# Varying an antibody Fv against a DUF433 protein

The target was a DUF433 domain-containing protein from Bacteroidota.

Target sequence: MDIRDFISADKDTLSGQTVFKGTRVPVESMFDHLEAGIPLNEFLEDFPTVSKEQAIAVLEWANKTLNTKTLDAYYATVA

Starting Fv: VH: QVQLVQSGAEVKKPGASVKVSCKAFGYIFTLFYIHWVRQAPGQGLEWVGWINIKYGETNYAQKFQGRVTMTRDTSISTAYMELSRLRSDDTAVYYCARGPSMTSPLSIWGQGTMVTVSS VL: DIQMTQSPSSVSASVGDRVTIACRASESIGNFLNWYQQRPGKAPQLLIYAASRLQSGVPSRFSGSGSGTDFTLTINSLQPEDFATYYCQQGLSLPVTFGGGTKLEIK

Predicted starting complex, target first:
């Protein structure tokens, strides 16, 4: 999976805030909703330019990034 | 259930300031942007600016830069727009609207606040 | 800034007619185009987002099309409650900009 198919940097925000590709919706907004206990389907209803596919892709990418394999690979390169 | 309720109509003299409030109901206020859009009598819609409620960051249309201030009080779920050095062509209905992003779409609108600037 | 030009500025039509309203952007905005309906004395309401997607609760007689610079709102089988002013709005760039509006009058 190439995460750049689902997210991009927003050119009009300071430091290029990460948005869902094809939208101006910050990816952070999805995490803020989930952290507040709002289910994903309710977020998607209120942020309809974001597809379920994009949301799941970001969640899967975040999970894979936190994978122990990924951490082990990182420490192998900096050691 | 989700709604934005604005403060009442204002009559002001040129040179004064006005502060319009926009109270949010039925959703978590910090999770969205609030945009302000105005409409002069018989005219179209004009974007004034937005505020990111979580961070308090703002962006204003160049026309209003230096005269408009947008703030919020998250403890009472209320956004504010203050416009200073009023002149007669500031006479308009001022709307607040909830948006998912810094540009759109604007799916929930307040009822509007008429601001009349006359001597 | 991206200028949005609507045409016509007004249109009169009968109940049951098909009405088409055009919106042109001064530069490509992809599908970042929204349509709003404003009934007399009321706040605008979102009709269409992303050029062609209907907002929840909007009747299927409304449709949007186009991408890039040229966009169209179509109302099939016009109803009396469709008497309103319609605005397009680009959502690609700041500042947010609206078209000048199209007033639809029912004869």
């Amino acid at each position: 999976m190439d995460i750049r198919d689902f997210i991009s940097a927003d050119k009009d925000t300071l430091s290029g805030q990460t948005v869902f590709k094809g939208t101006r919706v910050p990816v952070e907004s999805m995490f803020d909703h989930l952290e507040a206990g709002i289910p994903l389907n309710e977020f998607l209803e209120d942020f309809p330019t974001v597809s379920k596919e994009q949301a799941i892709a970001v969640l899967e990418w975040a999970n894979k990034t936190l994978n122990t394999k990924t951490l082990d690979a990182y420490y192998a390169t900096v050691a | 259930q989700v709604q934005l309720v604005q403060s009442g109509a204002e009559v002001k003299k040129p040179g004064a300031s006005v502060k319009v409030s926009c109270k949010a109901f039925g959703y978590i206020f910090t999770l969205f942007y609030i945009h302000w859009v105005r409409q002069a009598p018989g005219q179209g819609l004009e974007w004034v600016g937005w505020i990111n409620i979580k961070y308090g960051e703002t962006n204003y249309a160049q026309k209003f830069q230096g005269r408009v201030t947008m703030t919020r009080d998250t403890s009472i779920s209320t956004a504010y727009m203050e416009l200073s050095r009023l002149r007669s062509d500031d006479t308009a209905v001022y709307y607040c609207a909830r948006g998912p992003s810094m540009t759109s779409p604007l799916s929930i609108w307040g009822q509007g606040t008429m601001v009349t600037v006359s001597s | 800034d991206i200028q949005m030009t609507q045409s016509p500025s007004s249109v009169s039509a009968s109940v049951g007619d098909r009405v088409t309203i055009a919106c042109r952007a001064s530069e490509s905005i992809g599908n970042f185009l929204n349509w709003y309906q404003q009934r007399p004395g009321k706040a605008p309401q979102l009709l269409i987002y992303a050029a062609s997607r209907l907002q929840s609760g909007v009747p299927s007689r409304f449709s949007g099309s186009g991408s890039g610079t040229d966009f169209t709102l179509t109302i099939n089988s016009l109803q009396p409650e469709d008497f309103a002013t319609y605005y397009c709005q680009q959502g690609l760039s700041l500042p947010v900009t609206f078209g000048g509006g199209t007033k639809l009058e029912i004869k």

All structures and binding effects here were computed, and would need experiments to confirm them.

## The light-chain loops

The first step was light G91R + L94V (numbering runs sequentially along each chain). Light Gly91 had grazed target Arg24, and light Leu94 had grazed target Asp12 and Arg24. Predicted affinity fell far below that of the starting design, which remained the template. The variant could not be placed reliably on the target. A bulky cation beside target Arg24 may have caused crowding and repulsion, though neither substitution was tested alone.

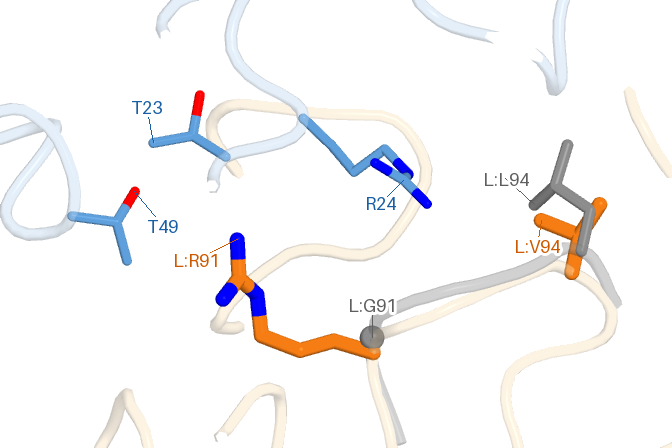
Light G91R + L94V near target Thr23, Arg24 and Thr49, with old side chains gray, new ones orange and target residues blue. Only one of the repeated predictions is pictured each time, with dashes for its possible hydrogen bonds; the text counts only contacts that most of the models share.

Next came light N31D + L92D. Light Asn31 had no consistent target contact, while light Leu92 made a backbone hydrogen bond to target Arg24. The variant was predicted to outperform the template and replaced it. Light Asp92 kept that bond and added salt bridges to target Lys11 and Arg24, whereas light Asp31 found no stable partner. Light Arg53 also gained a hydrogen bond to the backbone of target Pro48. Charge complementarity plausibly helped, but the gain belonged to the pair.

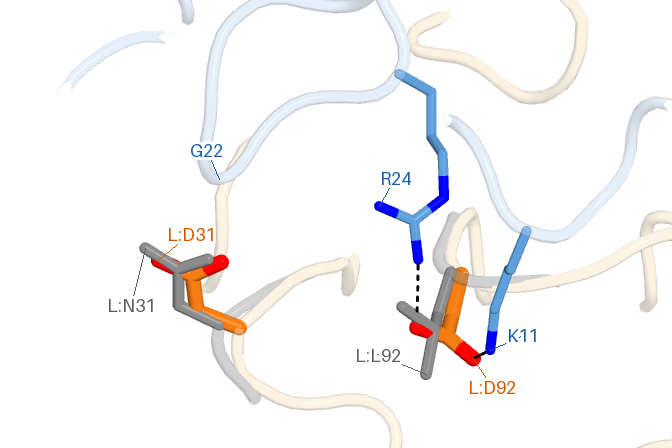
Light N31D + L92D with target Lys11, Gly22 and Arg24.

## Heavy CDR1 and CDR2

Heavy I53P changed an isoleucine that had no lasting contact with the target. The calculation indicated an improvement, and the substitution was carried forward. Proline had no such contact either, so contacts did not explain the gain. Its ring may have stiffened the loop bearing heavy Lys54 and Tyr55, both partners of target Glu28.

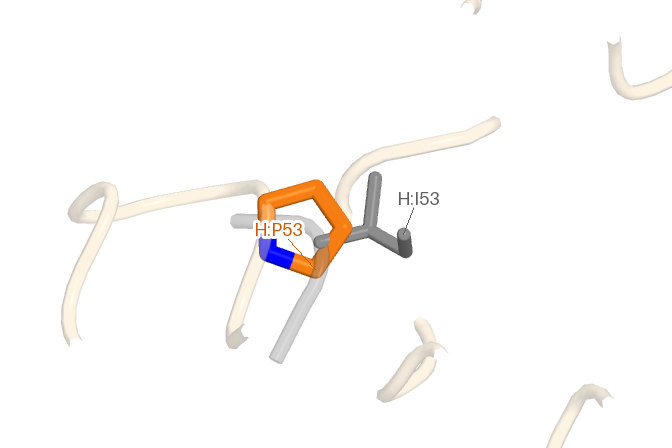
Heavy I53P, with no target residue close enough to draw.

Heavy L31H + K54H replaced a leucine resting against target Asp32 and His33, and a lysine salt-bridged to target Glu28 and Asp32. Modelled binding was greatly impaired, and the template stayed. No dependable binding orientation emerged. Histidine is mostly uncharged at neutral pH and probably stood in poorly for lysine, although losing the leucine could also have mattered.

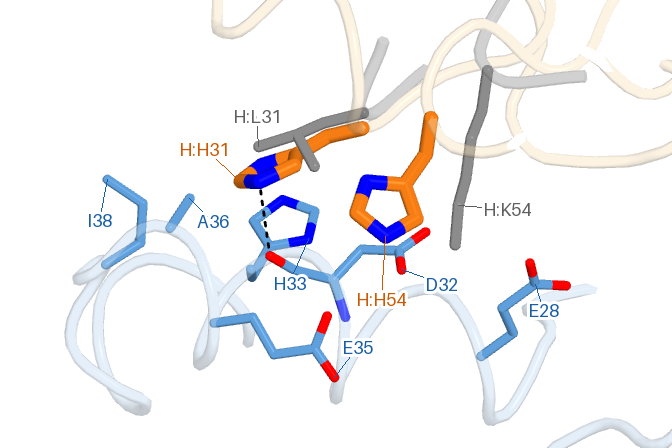
Heavy L31H + K54H with target Glu28, Asp32, His33 and their neighbours.

## Around target Arg24, Phe47 and Pro48

Light Y49A shortened a framework tyrosine that lay against target Pro48 and Thr49. Its computed affinity trailed the template's by a wide margin. Alanine only brushed target Pro48, and although light Arg53 settled against that proline, light Ser93 lost its contact with target Thr13. The aromatic ring likely provided a surface that a methyl group could not match.

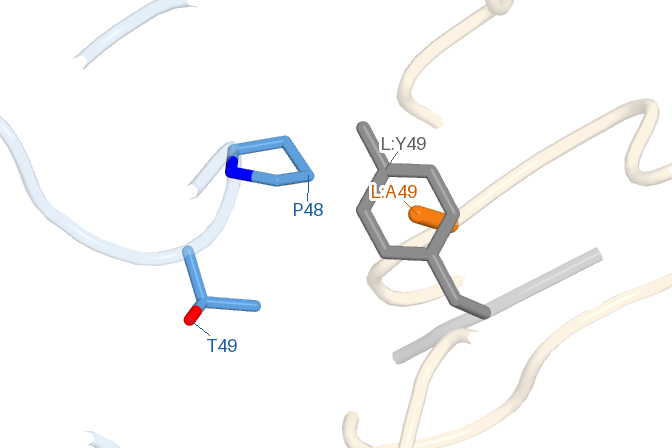
Light Y49A with target Pro48 and Thr49.

Heavy S101V altered a CDR3 serine that sat against target Arg24. In the prediction, this binder badly underperformed the template. Valine touched target Arg24, Val25 and Phe47, while light Ser93 lost target Thr13. Extra contacts therefore did not mean a better design; perhaps the site suited a small polar side chain, and a branched one disturbed the fit.

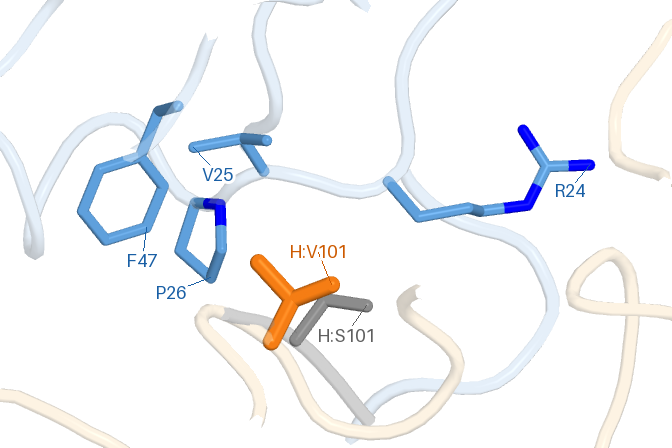
Heavy S101V with target Arg24, Val25, Pro26 and Phe47.

Heavy S101L exchanged the same serine, beside target Arg24, for leucine. The expected effect was a large impairment. The model settled on no trustworthy complex, which was consistent with limited room for hydrophobic bulk here.

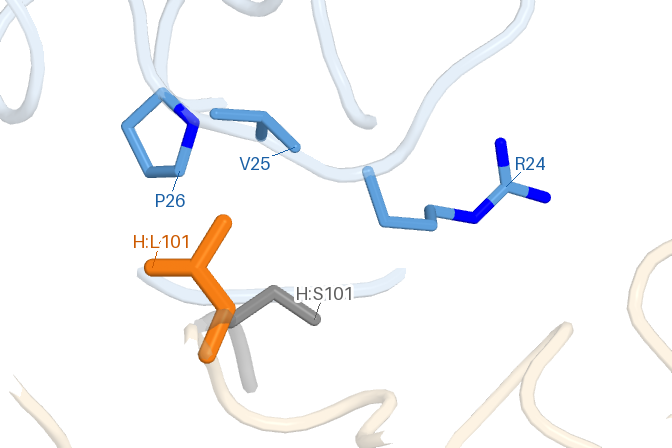
Heavy S101L with target Arg24, Val25 and Pro26.

## The light chain against target Gly22 to Arg24

Light F32W enlarged a CDR1 phenylalanine that covered target Gly22, Thr23 and Arg24. The model returned much weaker binding than for the template. Tryptophan touched the same residues, leaving the loss unexplained by contacts. Its larger ring system may have fitted this loop less well.

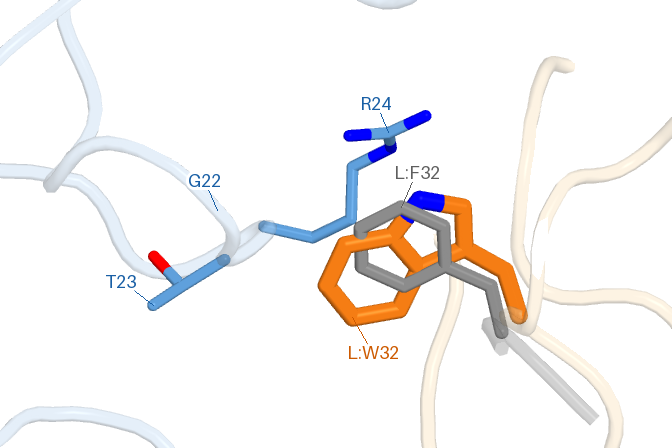
Light F32W with target Gly22, Thr23 and Arg24.

Heavy K54L + light F32H changed both the lysine paired with target Glu28 and Asp32 and the phenylalanine over target Gly22 to Arg24. Predicted affinity lagged far behind the template's, and the binding geometry was uncertain. Leucine cannot form salt bridges, and histidine is smaller and more polar than phenylalanine, so either could have contributed.

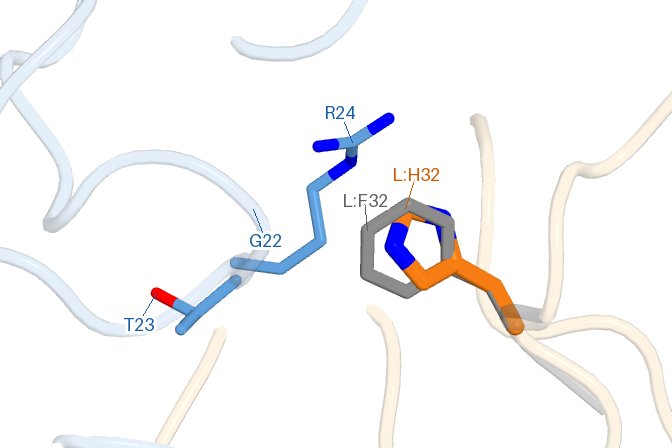
Light F32H, laid onto the earlier design's pose, with target Gly22, Thr23 and Arg24.

Light F32S + S93Y replaced that same phenylalanine along with a CDR3 serine touching target Thr13. The binder was computed to perform far worse than the template, and it had no reliable placement. Removing the ring probably cost packing against the target loop, while the added tyrosine may have brought crowding of its own.

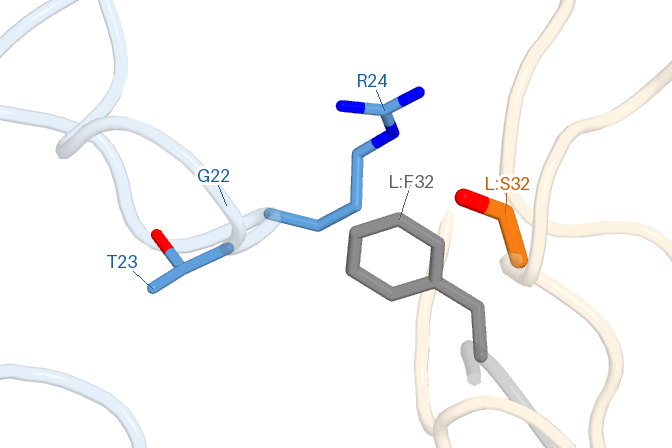
Light F32S with target Gly22, Thr23 and Arg24.

Light D92P replaced the aspartate that held target Arg24 through a salt bridge and a backbone hydrogen bond. The prediction was a severe impairment, with no convincing arrangement of the complex. Proline lacks both the charge and a backbone amide hydrogen, and it could also have bent the loop. The template kept its aspartate.

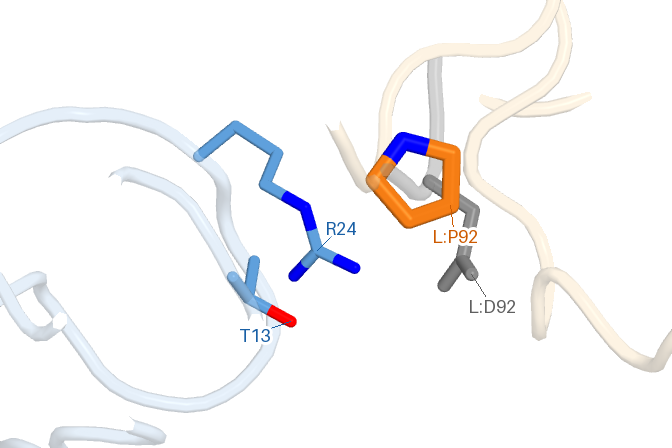
Light D92P with target Thr13 and Arg24.

## Heavy CDR3 and the interface rim

Heavy L106G removed a CDR3 side chain that made no persistent target contact. Modelled binding improved, and this variant became the template. Glycine did not engage the target either, so the cause was presumably indirect, such as greater freedom for the loop to settle.

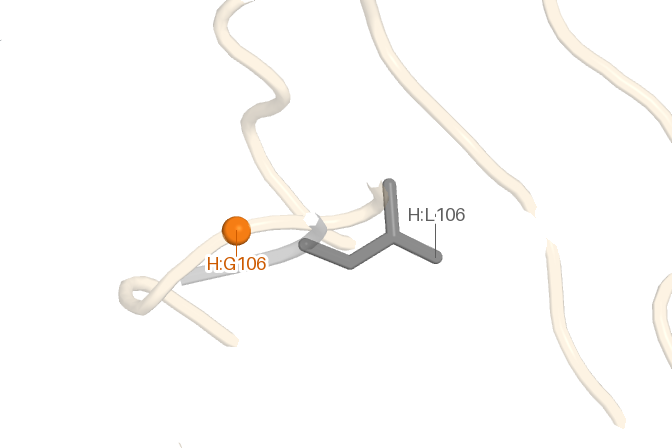
Heavy L106G, with no target residue near enough to show.

Heavy I28Y + L31V changed two CDR1 residues: an isoleucine skimming target Ala36 and Ile38, and the leucine against target Asp32 and His33. The affinity predicted for the pair trailed the template's. Both new residues met target Ile38, and valine kept the leucine's partners. Heavy Tyr33 gained a hydrogen bond to target Gln17 and contact with target Pro26. However, heavy Phe32 lost target His33, and heavy Lys54 traded its salt bridge with target Glu28 for one with target Glu35. The rearrangement apparently cost more than it returned.

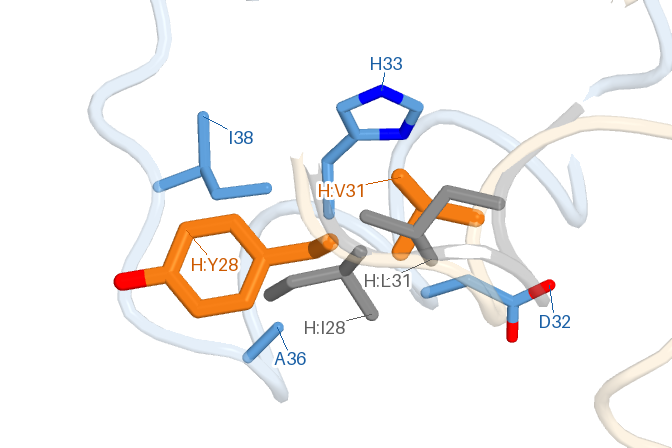
Heavy I28Y + L31V with target Asp32, His33, Ala36 and Ile38.

Heavy S101E put an acid in place of the serine against target Arg24. The binder was predicted to underperform the template. Glutamate touched target Arg24 and Val25 and hydrogen-bonded to target Thr49, but formed no salt bridge. Heavy Tyr33 and Thr103 gained contacts with target Pro26 and Arg24, respectively. As with valine and leucine, added size was a plausible problem.

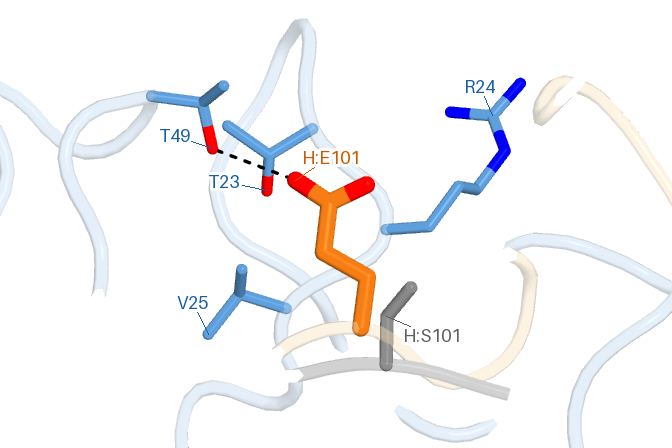
Heavy S101E with target Thr23, Arg24, Val25 and Thr49.

Light G30E changed a CDR1 glycine with no regular target contact. By prediction this step was about a wash, and the template was retained. Glutamate found no steady partner, though heavy Ile28 gained contact with target Ile38. The new charge probably lay too far from the target to matter.

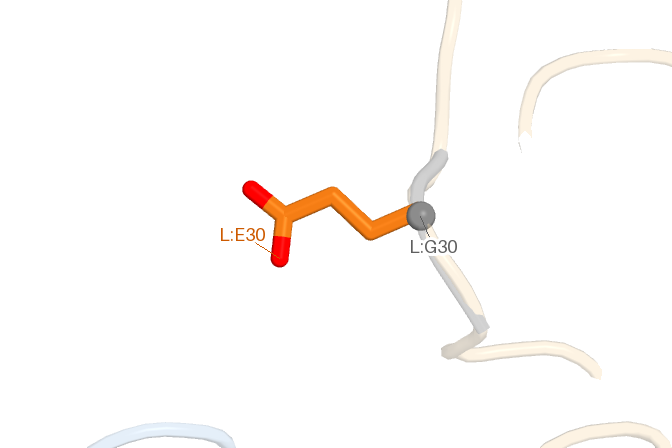
Light G30E, with no target residue within drawing range.

## The interface as a whole

The best design carried light N31D + L92D and heavy I53P + L106G, and was predicted to bind far better than the start, with a confidently modelled interface.

Its sequence: VH: QVQLVQSGAEVKKPGASVKVSCKAFGYIFTLFYIHWVRQAPGQGLEWVGWINPKYGETNYAQKFQGRVTMTRDTSISTAYMELSRLRSDDTAVYYCARGPSMTSPGSIWGQGTMVTVSS VL: DIQMTQSPSSVSASVGDRVTIACRASESIGDFLNWYQQRPGKAPQLLIYAASRLQSGVPSRFSGSGSGTDFTLTINSLQPEDFATYYCQQGDSLPVTFGGGTKLEIK

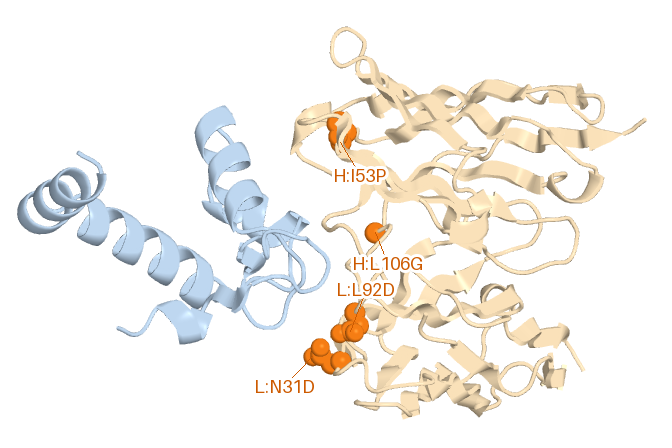
The whole final complex, with the target pale blue, the binder pale orange and side chains that differ from the start as orange spheres.

The predictions favored complementary charges at two patches: light Asp92 beside target Lys11 and Arg24, and heavy Lys54 beside target Glu28 and Asp32, though that lysine was never changed alone. They favored phenylalanine at light 32 over target Gly22 to Arg24, tyrosine at light 49 against target Pro48 and Thr49, and a small serine at heavy 101. Heavy Leu31, Phe32 and Pro100 supplied further packing around target His33 and Phe47, while heavy Tyr55 hydrogen-bonded to target Glu28. Away from direct contact, proline at heavy 53 and glycine at heavy 106 were preferred, possibly for their effect on loop shape.

The predictions argued against enlarging heavy Ser101, resizing light Phe32, truncating light Tyr49 or placing proline at light 92. They also cautioned against judging a substitution by the contacts it added, since several variants that reached new target residues still ranked lower.